# Antibody variants against ribosomal protein uS8

The target was small ribosomal subunit protein uS8 from Chlorobium phaeovibrioides: MPVTDSIADYITRLRNAGRAKNKTTDIPYSKLRENISQLLLEKGYIKGFTVITTEKFPFIRVEMKYTAAGVPSIKEITRVSRPGRRMYEGKDIKKYLGGLGLYIISTSKGVITDKEAREQGVGGEILFRIY

The starting binder was an antibody Fv: VH: EVQLVQSGAEVKKPGESLKISCKGSGYNFGIYPIGWVRQMPGKGLEWMGYIRPSIGTTRYSEKFKVQVTISADKSISTAYLQWSSLKASDTAMYYCARIRLFTKNAFVLDVWGQGTLVTVSS VL: DIVMTQTPLSLSVTPGQPASISCRSSQSLLLSSGNSSLHWYLQKPGQSPQLLIYEASIRASGVPDRFSGSGSGTDFTLKISRVEAEDVGVYYCMQGLNETATFGQGTKVEIK

Backbone model:
Amino acid sequence: MPVTDSIADYITRLRNAGRAKNKTTDIPYSKLRENISQLLLEKGYIKGFTVITTEKFPFIRVEMKYTAAGVPSIKEITRVSRPGRRMYEGKDIKKYLGGLGLYIISTSKGVITDKEAREQGVGGEILFRIY
Amino acid sequence: EVQLVQSGAEVKKPGESLKISCKGSGYNFGIYPIGWVRQMPGKGLEWMGYIRPSIGTTRYSEKFKVQVTISADKSISTAYLQWSSLKASDTAMYYCARIRLFTKNAFVLDVWGQGTLVTVSS
Amino acid sequence: DIVMTQTPLSLSVTPGQPASISCRSSQSLLLSSGNSSLHWYLQKPGQSPQLLIYEASIRASGVPDRFSGSGSGTDFTLKISRVEAEDVGVYYCMQGLNETATFGQGTKVEIK
């Protein structure tokens, strides 16, 4: 079956790779997924990523990140339901786990966290949450 | 479209201060570091340093560590390069570039600004 | 400090012929991924640099397939399979390790 929710597919591939303790996972390319990957790298959830364009279909190779004990740096990654999650004003966005985790939000100014959305006073579609 | 647009050319005298700008658009400015590169007339490219706008952390090459200040204002998606006292030897083209990280420590410059020519002469 | 050495520093090429530029690093540029943190830029006359190749061998978006990169660790090569008039300019290699960057001296490519 074709993938009908590309963000759910992205986060499922990361979750499964972490559970399997894989060094890397490959994800079909899109600009949105690349922007998410850059944000996750900046926030320290992944070790790195590379965009591979040499094949029929470009993909993103994500390097998974683990603690010294072998525990994935991504503890939880969950698709936020699509039943009408709306744009939020910055102040309206609740912290995830009291600020220990993040909501990842797609806005007209790019992919940002709930903290950045709050600071900038912008709203957008909540894509997923991550801890 | 990801773009970096730099401020216009500057003609200055030795001893004057200067602050040039680099405005990013089409992407989340806060999650991509911005680097600065100098090109003296007729010469090659020289790395100056970068800023991570999300946390304000800067890293300078040793050559430029005390000669320039790199800063950013996330609210207007703008990075800056500034001198407190220009010298004639600062005459050069200055580029900003967006840094794409491969890891915390390894990177490439994937998008470049158009450059700002700074001329310092008496 | 990592030293980046390019050869040749100048290259005159007949249109349609291949060109090859070498870049050598004083230290290994190998990443934990197995890729190398070595990148190639082209600065066309009067323009800012543009990214051609990253991580030694991956073409940037929109770069023609006549450009290819190879090498690992310390020795790297940029090849142009058939040089065209639009390929004129200065080619730079750059290492991007340890939160810093170093450029090679540049290789000027001209059409003869």
């Amino acid at each position: 079956m074709p993938v009908t929710d590309s963000i759910a597919d992205y986060i499922t591939r990361l979750r499964n790779a972490g559970r399997a303790k894989n060094k890397t996972t490959d994800i079909p390319y899109s600009k949105l997924r690349e922007n998410i990957s850059q944000l996750l790298l900046e926030k320290g959830y992944i070790k790195g990523f590379t965009v591979i364009t040499t094949e029929k279909f470009p993909f993103i190779r994500v390097e998974m990140k683990y603690t010294a004990a072998g525990v994935p740096s991504i503890k939880e990654i969950t698709r936020v339901s699509r039943p009408g999650r709306r744009m939020y004003e910055g102040k309206d966005i609740k912290k995830y786990l009291g600020g220990l985790g993040l909501y990842i939000i797609s806005t007209s100014k790019g992919v940002i966290t709930d903290k950045e959305a709050r600071e900038q006073g912008v709203g957008g579609e909540i894509l997923f949450r991550i801890y | 479209e990801v773009q970096l647009v730099q401020s216009g050319a500057e003609v200055k005298k030795p001893g004057e201060s200067l602050k040039i700008s680099c405005k990013g658009s089409g992407y989340n400015f806060g999650i991509y570091p911005i680097g600065w590169v100098r090109q003296m007339p007729g010469k090659g490219l020289e790395w100056m340093g970068y800023i991570r706008p999300s946390i304000g952390t800067t890293r300078y090459s040793e050559k430029f560590k005390v000669q320039v200040t790199i800063s950013a204002d996330k609210s207007i998606s703008t990075a800056y390069l500034q001198w407190s006292s220009l010298k004639a030897s600062d005459t050069a083209m200055y580029y900003c570039a967006r840094i794409r990280l491969f890891t915390k420590n390894a990177f490439v410059l994937d998008v470049w600004g158009q450059g700002t020519l700074v001329t310092v002469s008496s | 400090d990592i030293v980046m050495t390019q050869t040749p520093l100048s290259l005159s090429v007949t249109p349609g012929q291949p060109a090859s530029i070498s870049c050598r690093s004083s230290q290994s540029l190998l990443l934990s991924s197995g890729n190398s943190s070595l990148h190639w830029y082209l600065q066309k006359p009067g323009q800012s640099p543009q990214l051609l190749i990253y991580e030694a061998s991956i073409r940037a978006s929109g770069v023609p397939d006549r450009f290819s990169g190879s090498g690992s660790g310390t020795d790297f090569t940029l090849k142009i399979s058939r040089v065209e008039a639009e390929d004129v300019g200065v080619y730079y290699c750059m290492q991007g390790l340890n939160e810093t960057a170093t450029f090679g001296q540049g290789t000027k490519v001209e059409i003869k």

The site spanned a target helix from E34 to E42, a strand from K47 to I52 with its adjoining loop, and a patch from K109 to E119, plus K23 and E63. The heavy chain faced the helix, the patch and F49, while the light chain covered the rest. Numbering is sequential along each chain, and residues not marked heavy or light belong to the target. All structures and outcomes here came from prediction, and none was measured.

## Light R59→H

With light R59→H, the design scored level with the start. Both residues hydrogen-bonded to T53 through their backbone, which probably made the side chain matter little. Arginine stayed.

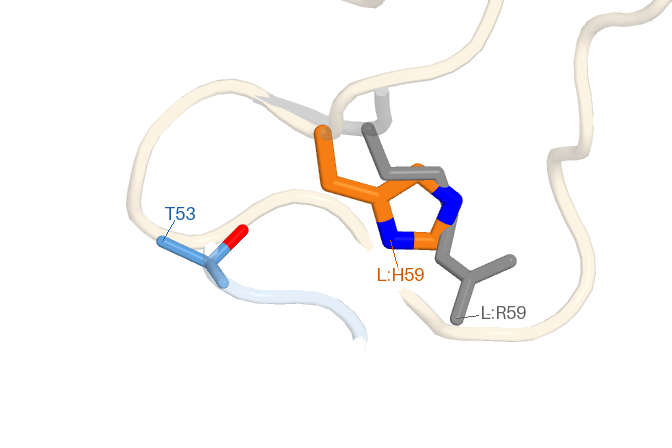
Light R59→H beside T53, with the old side chain gray, the new one orange and target residues blue. These views use one predicted model apiece and draw its polar contacts as dashes; only those that persist from model to model count as bonds in the text.

## Heavy I31→Y

Heavy I31→Y came out behind the start in the prediction. This CDR-H1 isoleucine had rested against Q38, L39 and E42, its backbone hydrogen-bonded to Q38. The tyrosine variant could not be placed reliably; perhaps the ring fitted poorly against the helix.

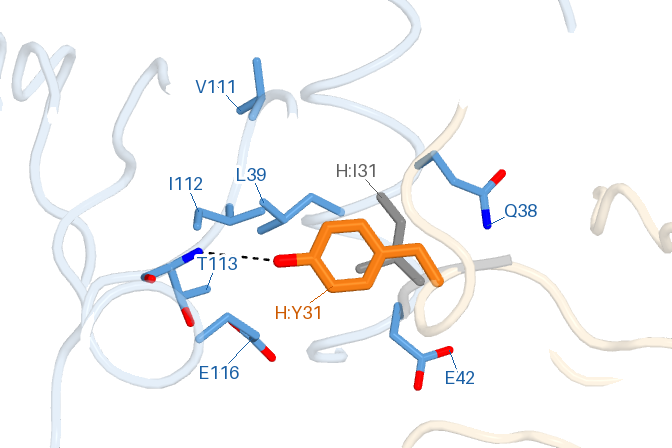
Heavy I31→Y with Q38, L39, E42 and nearby target residues.

## Heavy F102→I

The modelled interface improved greatly with heavy F102→I, making this the best design so far. Either residue joined CDR-H3 to F49 by a hydrogen bond between backbones. Nearby, heavy L101 gained contact with Q38, while heavy I31 lost contact with E42. The smaller side chain may have let the loop settle better, though the contacts hardly explain so large a gain.

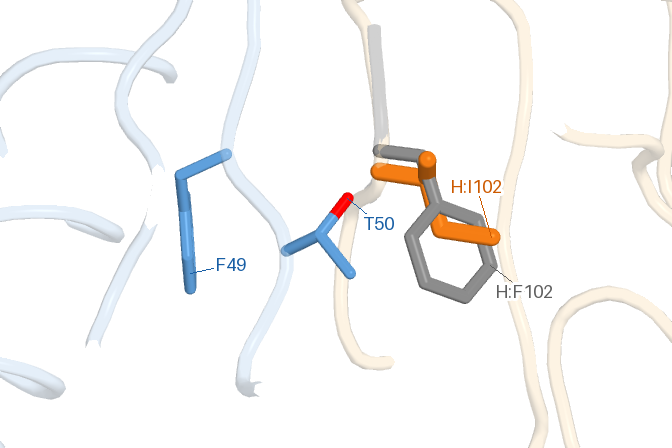
Heavy F102→I beside F49 and T50.

## Heavy N28→S and heavy I55→K

Together, heavy N28→S and heavy I55→K scored above the best design so far, and both were carried forward. Serine preserved asparagine's hydrogen bond to the V111 backbone and added packing against G110, while heavy I31 picked up N35. The lysine only grazed E42, where isoleucine had made no lasting contact. Neither change was tested alone, so the credit belongs to the pair.

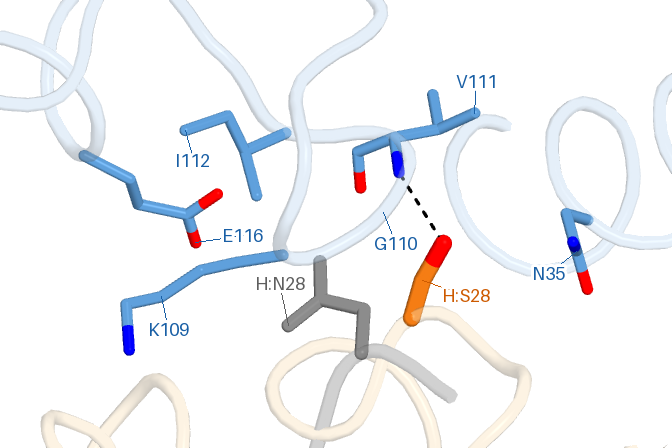
Heavy N28→S with G110, V111 and surrounding target residues.

## Light S32→F

Light S32→F made the modelled interface deteriorate sharply. The CDR-L1 serine had hydrogen-bonded to E63 and, through its backbone, to K23. Phenylalanine left the binding geometry uncertain, plausibly because a large nonpolar ring cannot replace a small hydroxyl between charged residues.

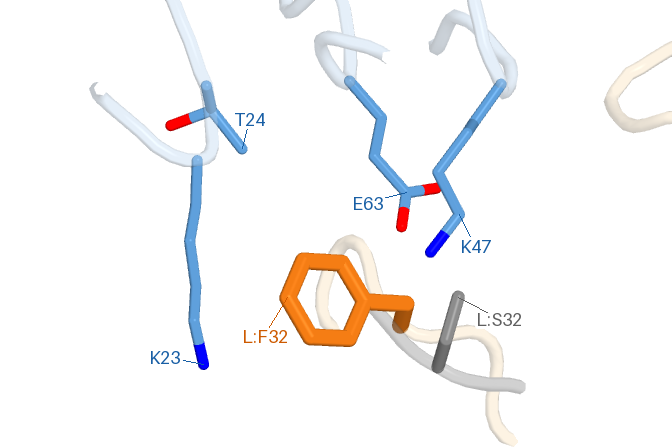
Light S32→F among K23, T24, K47 and E63.

## Light S33→K

The design carrying light S33→K scored far below the best so far. Serine had only brushed E63. Although lysine might seem a natural partner for that glutamate, the prediction found no dependable arrangement for the variant.

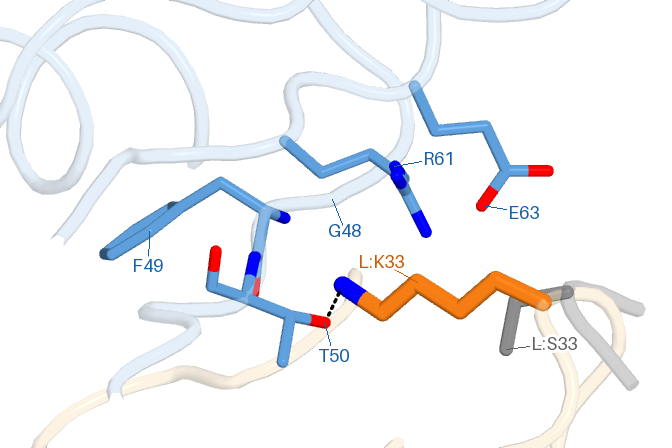
Light S33→K with G48, F49, T50, R61 and E63.

## Heavy S28→T

Heavy S28→T came out far behind in the prediction. Serine's contacts with G110 and the V111 backbone gave way to a glancing touch on V51, in another part of the site, and heavy K74 lost its salt bridge to E119. Threonine retains the hydroxyl, so its extra methyl group may have been hard to accommodate.

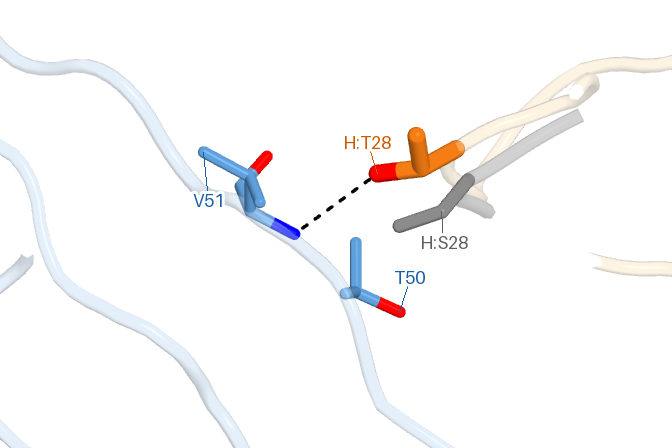
Heavy S28→T near T50 and V51, with the old binder overlaid on the new pose.

## Light S33→H

With light S33→H, the design scored below the best so far. Histidine exchanged serine's faint contact with E63 for a hydrogen bond to T50, to no overall benefit. Alongside the lysine result, this suggested that the loop preferred a small residue here.

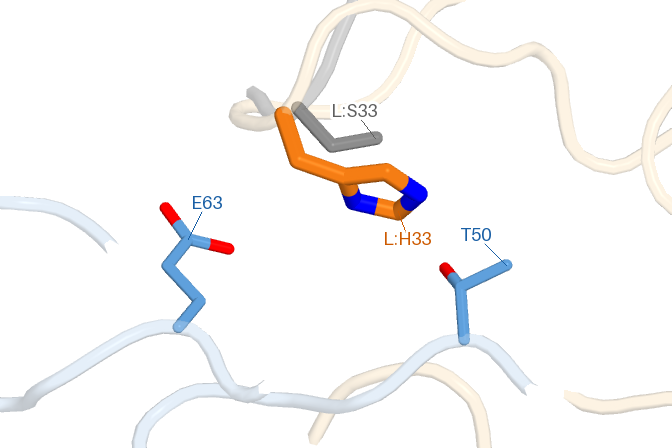
Light S33→H beside T50 and E63.

## Heavy Y32→N and heavy K104→W

Combining heavy Y32→N with heavy K104→W caused a steep deterioration in the modelled interface. The tyrosine had hydrogen-bonded to N35 and leaned on Q38, while the lysine had skimmed L41 and K47. Neither replacement could be positioned with confidence. Lost reach at the first position or added bulk at the second could have been responsible.

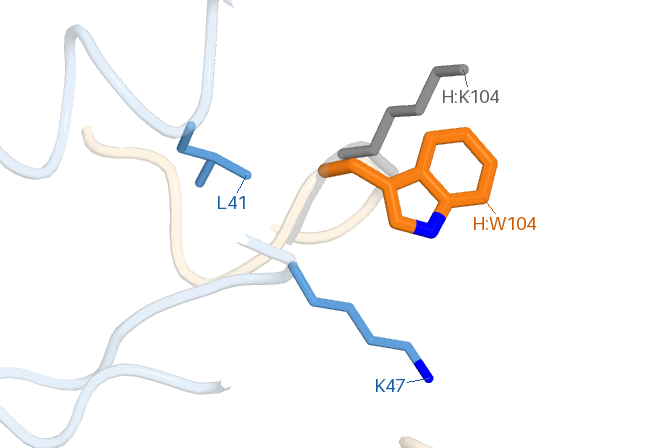
Heavy K104→W near L41 and K47, with the variant overlaid on the earlier design's pose.

## Heavy Y32→R and light Y54→F

Heavy Y32→R with light Y54→F scored far below the best design so far. Arginine formed a salt bridge to E42 in place of tyrosine's contacts with N35 and Q38. Phenylalanine, lacking a hydroxyl, lost the hydrogen bond to the V51 backbone.

The binder also shifted: heavy S28 left G110 and V111 for Q120, and heavy I31 traded N35 for E42 and I112. The new contacts apparently did not compensate for the old, though neither change can be blamed alone.

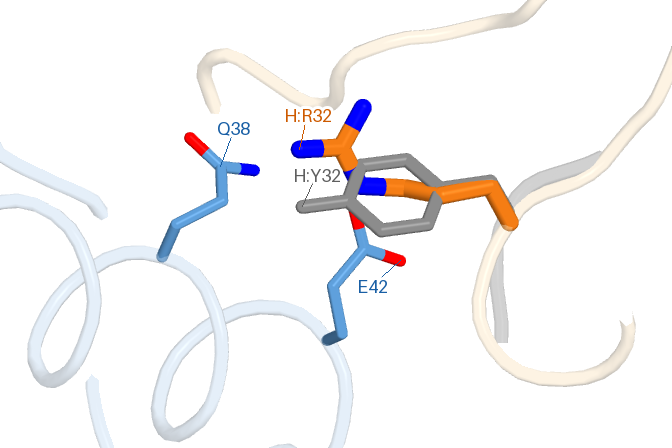
Heavy Y32→R near Q38 and E42, with the old binder overlaid on the new pose.

## Heavy R100→T and light S32→N

The pairing of heavy R100→T and light S32→N fell far behind in the prediction. Arginine had formed a salt bridge with E34 and lain against F49, and serine had bonded to K23 and E63. No trustworthy placement emerged for the variant. Short, neutral threonine cannot supply that salt bridge, but the light-chain change may also have contributed.

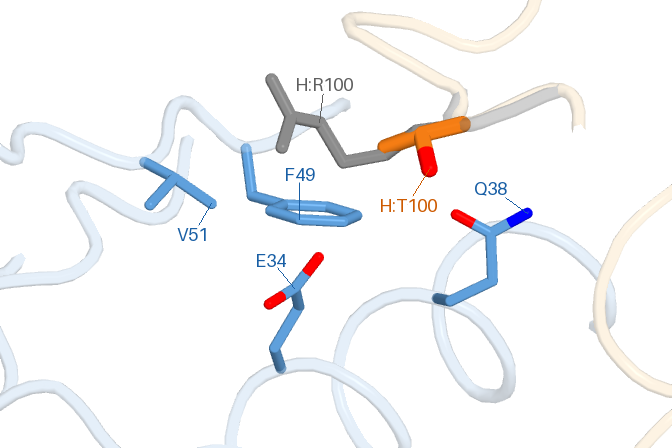
Heavy R100→T with E34, Q38, F49 and V51, the variant overlaid on the earlier design's pose.

## Heavy T103→S and light N35→D

After heavy T103→S and light N35→D, the modelled interface deteriorated badly. The original contacts were marginal: threonine with L41, K47 and G48, and asparagine with T50. The new residues had no well-defined placement, and such faint contacts do not explain the size of the loss.

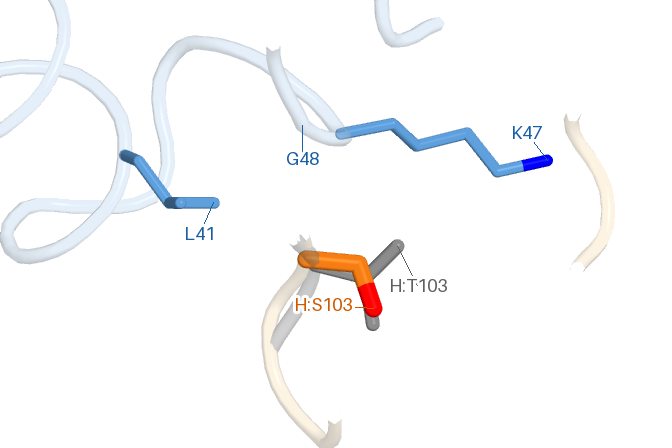
Heavy T103→S beside L41, K47 and G48.

## Heavy R52→D

Heavy R52→D scored far below the best design so far. This CDR-H2 arginine had been only loosely in touch with E42, though the two formed a salt bridge in the starting model. Aspartate left the pose unresolved, possibly because it brought a negative charge toward the glutamate.

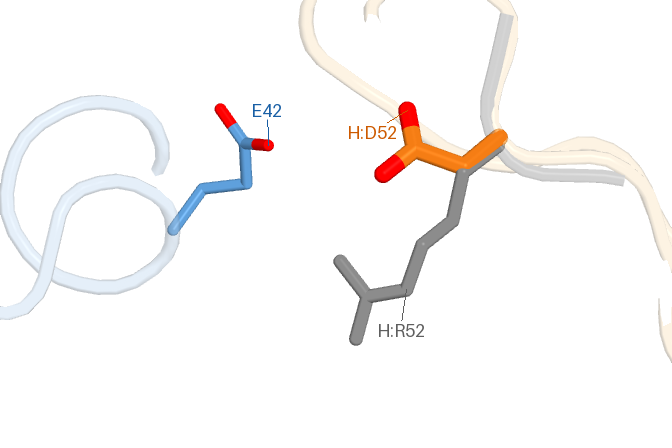
Heavy R52→D near E42, with the variant overlaid on the earlier design's pose.

## Heavy I31→Q and heavy Y32→W

The design with heavy I31→Q and heavy Y32→W came out far behind in the prediction. Glutamine kept contact with L39 and hydrogen-bonded to E116, but gave up N35 and Q38. Tryptophan lay against E34 and Q38 without tyrosine's bond to N35. Elsewhere, light I58 gained packing with I52, while heavy L101 lost its backbone bond to Q38. Together, the changes probably cost too much hydrogen bonding along the helix.

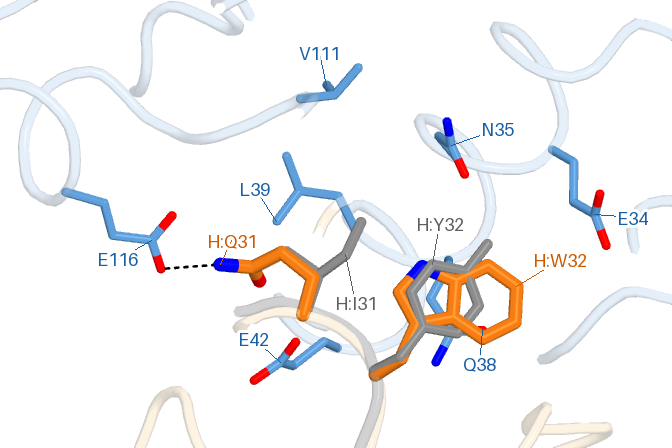
Heavy I31→Q and heavy Y32→W with target residues including E34, N35, Q38, L39 and E116.

## Heavy S28→L

With heavy S28→L, the modelled interface deteriorated greatly. Leucine touched N35, G110 and V111, but lacked serine's hydrogen bond to the V111 backbone. Since asparagine also made that bond and threonine lost it, the position seemed to need both a polar group and a suitable shape.

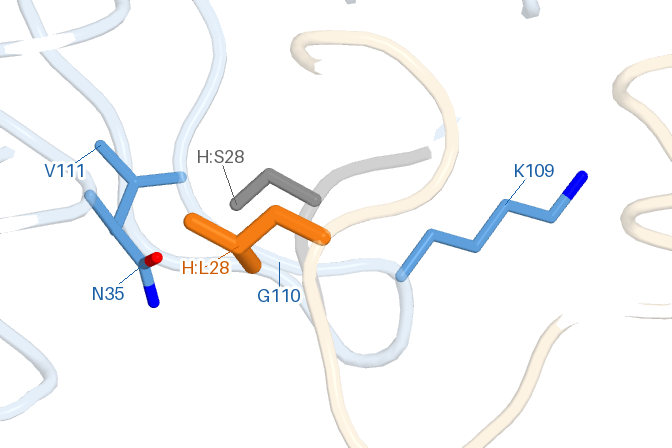
Heavy S28→L among N35, K109, G110 and V111.

## Light I58→Y

Light I58→Y came out ahead in the prediction and was carried forward. The CDR-L2 isoleucine had only skirted the stretch from T50 to T54, whereas tyrosine packed against T50, I52 and T54. Its broad ring likely covered the strand's surface more fully.

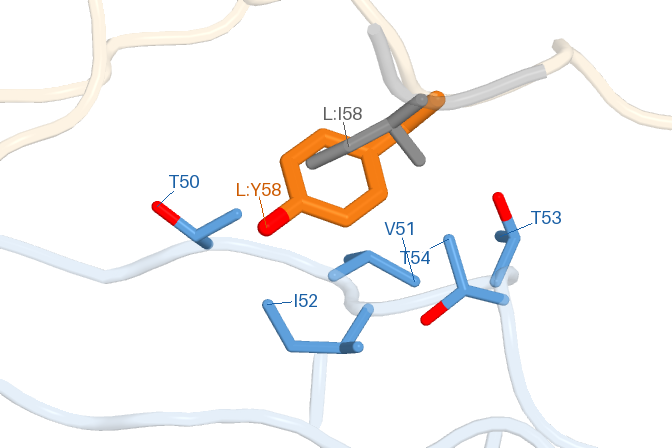
Light I58→Y along T50, V51, I52, T53 and T54.

## Heavy S54→T

Heavy S54→T scored about even with the best design so far. Serine's hydrogen bond to E42 was replaced by packing against E116, apparently a fair exchange. Serine was retained.

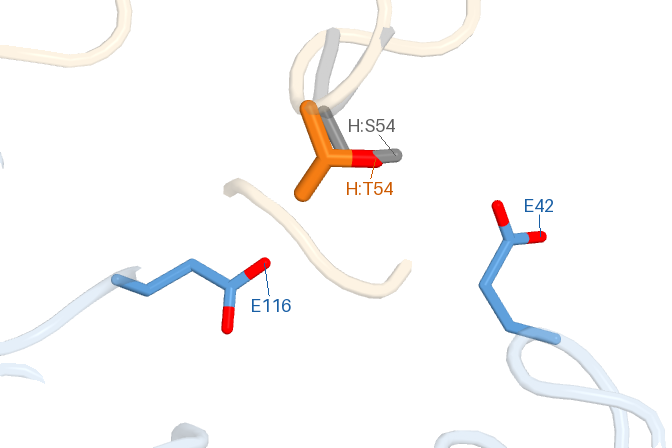
Heavy S54→T with E42 and E116.

## The final design and what the target wants

The best design overall carried heavy N28→S, heavy I55→K, heavy F102→I and light I58→Y: VH: EVQLVQSGAEVKKPGESLKISCKGSGYSFGIYPIGWVRQMPGKGLEWMGYIRPSKGTTRYSEKFKVQVTISADKSISTAYLQWSSLKASDTAMYYCARIRLITKNAFVLDVWGQGTLVTVSS VL: DIVMTQTPLSLSVTPGQPASISCRSSQSLLLSSGNSSLHWYLQKPGQSPQLLIYEASYRASGVPDRFSGSGSGTDFTLKISRVEAEDVGVYYCMQGLNETATFGQGTKVEIK

It scored far above the start, and its interface was predicted with confidence.

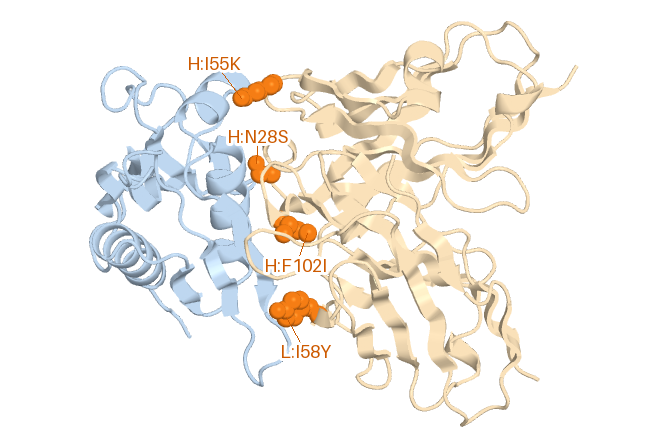
The final complex, with the target pale blue, the binder pale orange and side chains differing from the start as orange spheres.

Along the helix, the predictions favored aliphatic side chains at heavy I31 and heavy L101, with heavy Y32 hydrogen-bonding to N35. Positive partners met the target's glutamates: heavy R100 at E34, heavy R52 at E42 and, in the neighboring patch, heavy K74 at E119. Of those three, only heavy R52 was changed alone, and heavy Y32 was only changed in pairs.

Along the strand, they favored isoleucine over phenylalanine at heavy 102, whose backbone paired with F49, and a tyrosine ring at light 58. Hydrogen bonds from light Y54 to V51, and from light N35 and light E55 to T50, completed that surface. Small polar serines suited heavy 28, light 32 and light 33, while heavy 54 tolerated threonine and light 59 histidine.

The predictions argued against bulk at those three serines, tyrosine at heavy 31 and a negative charge at heavy 52. A new hydrogen bond or salt bridge did not ensure better predicted binding, particularly when existing bonds to the helix or the target's backbone were lost.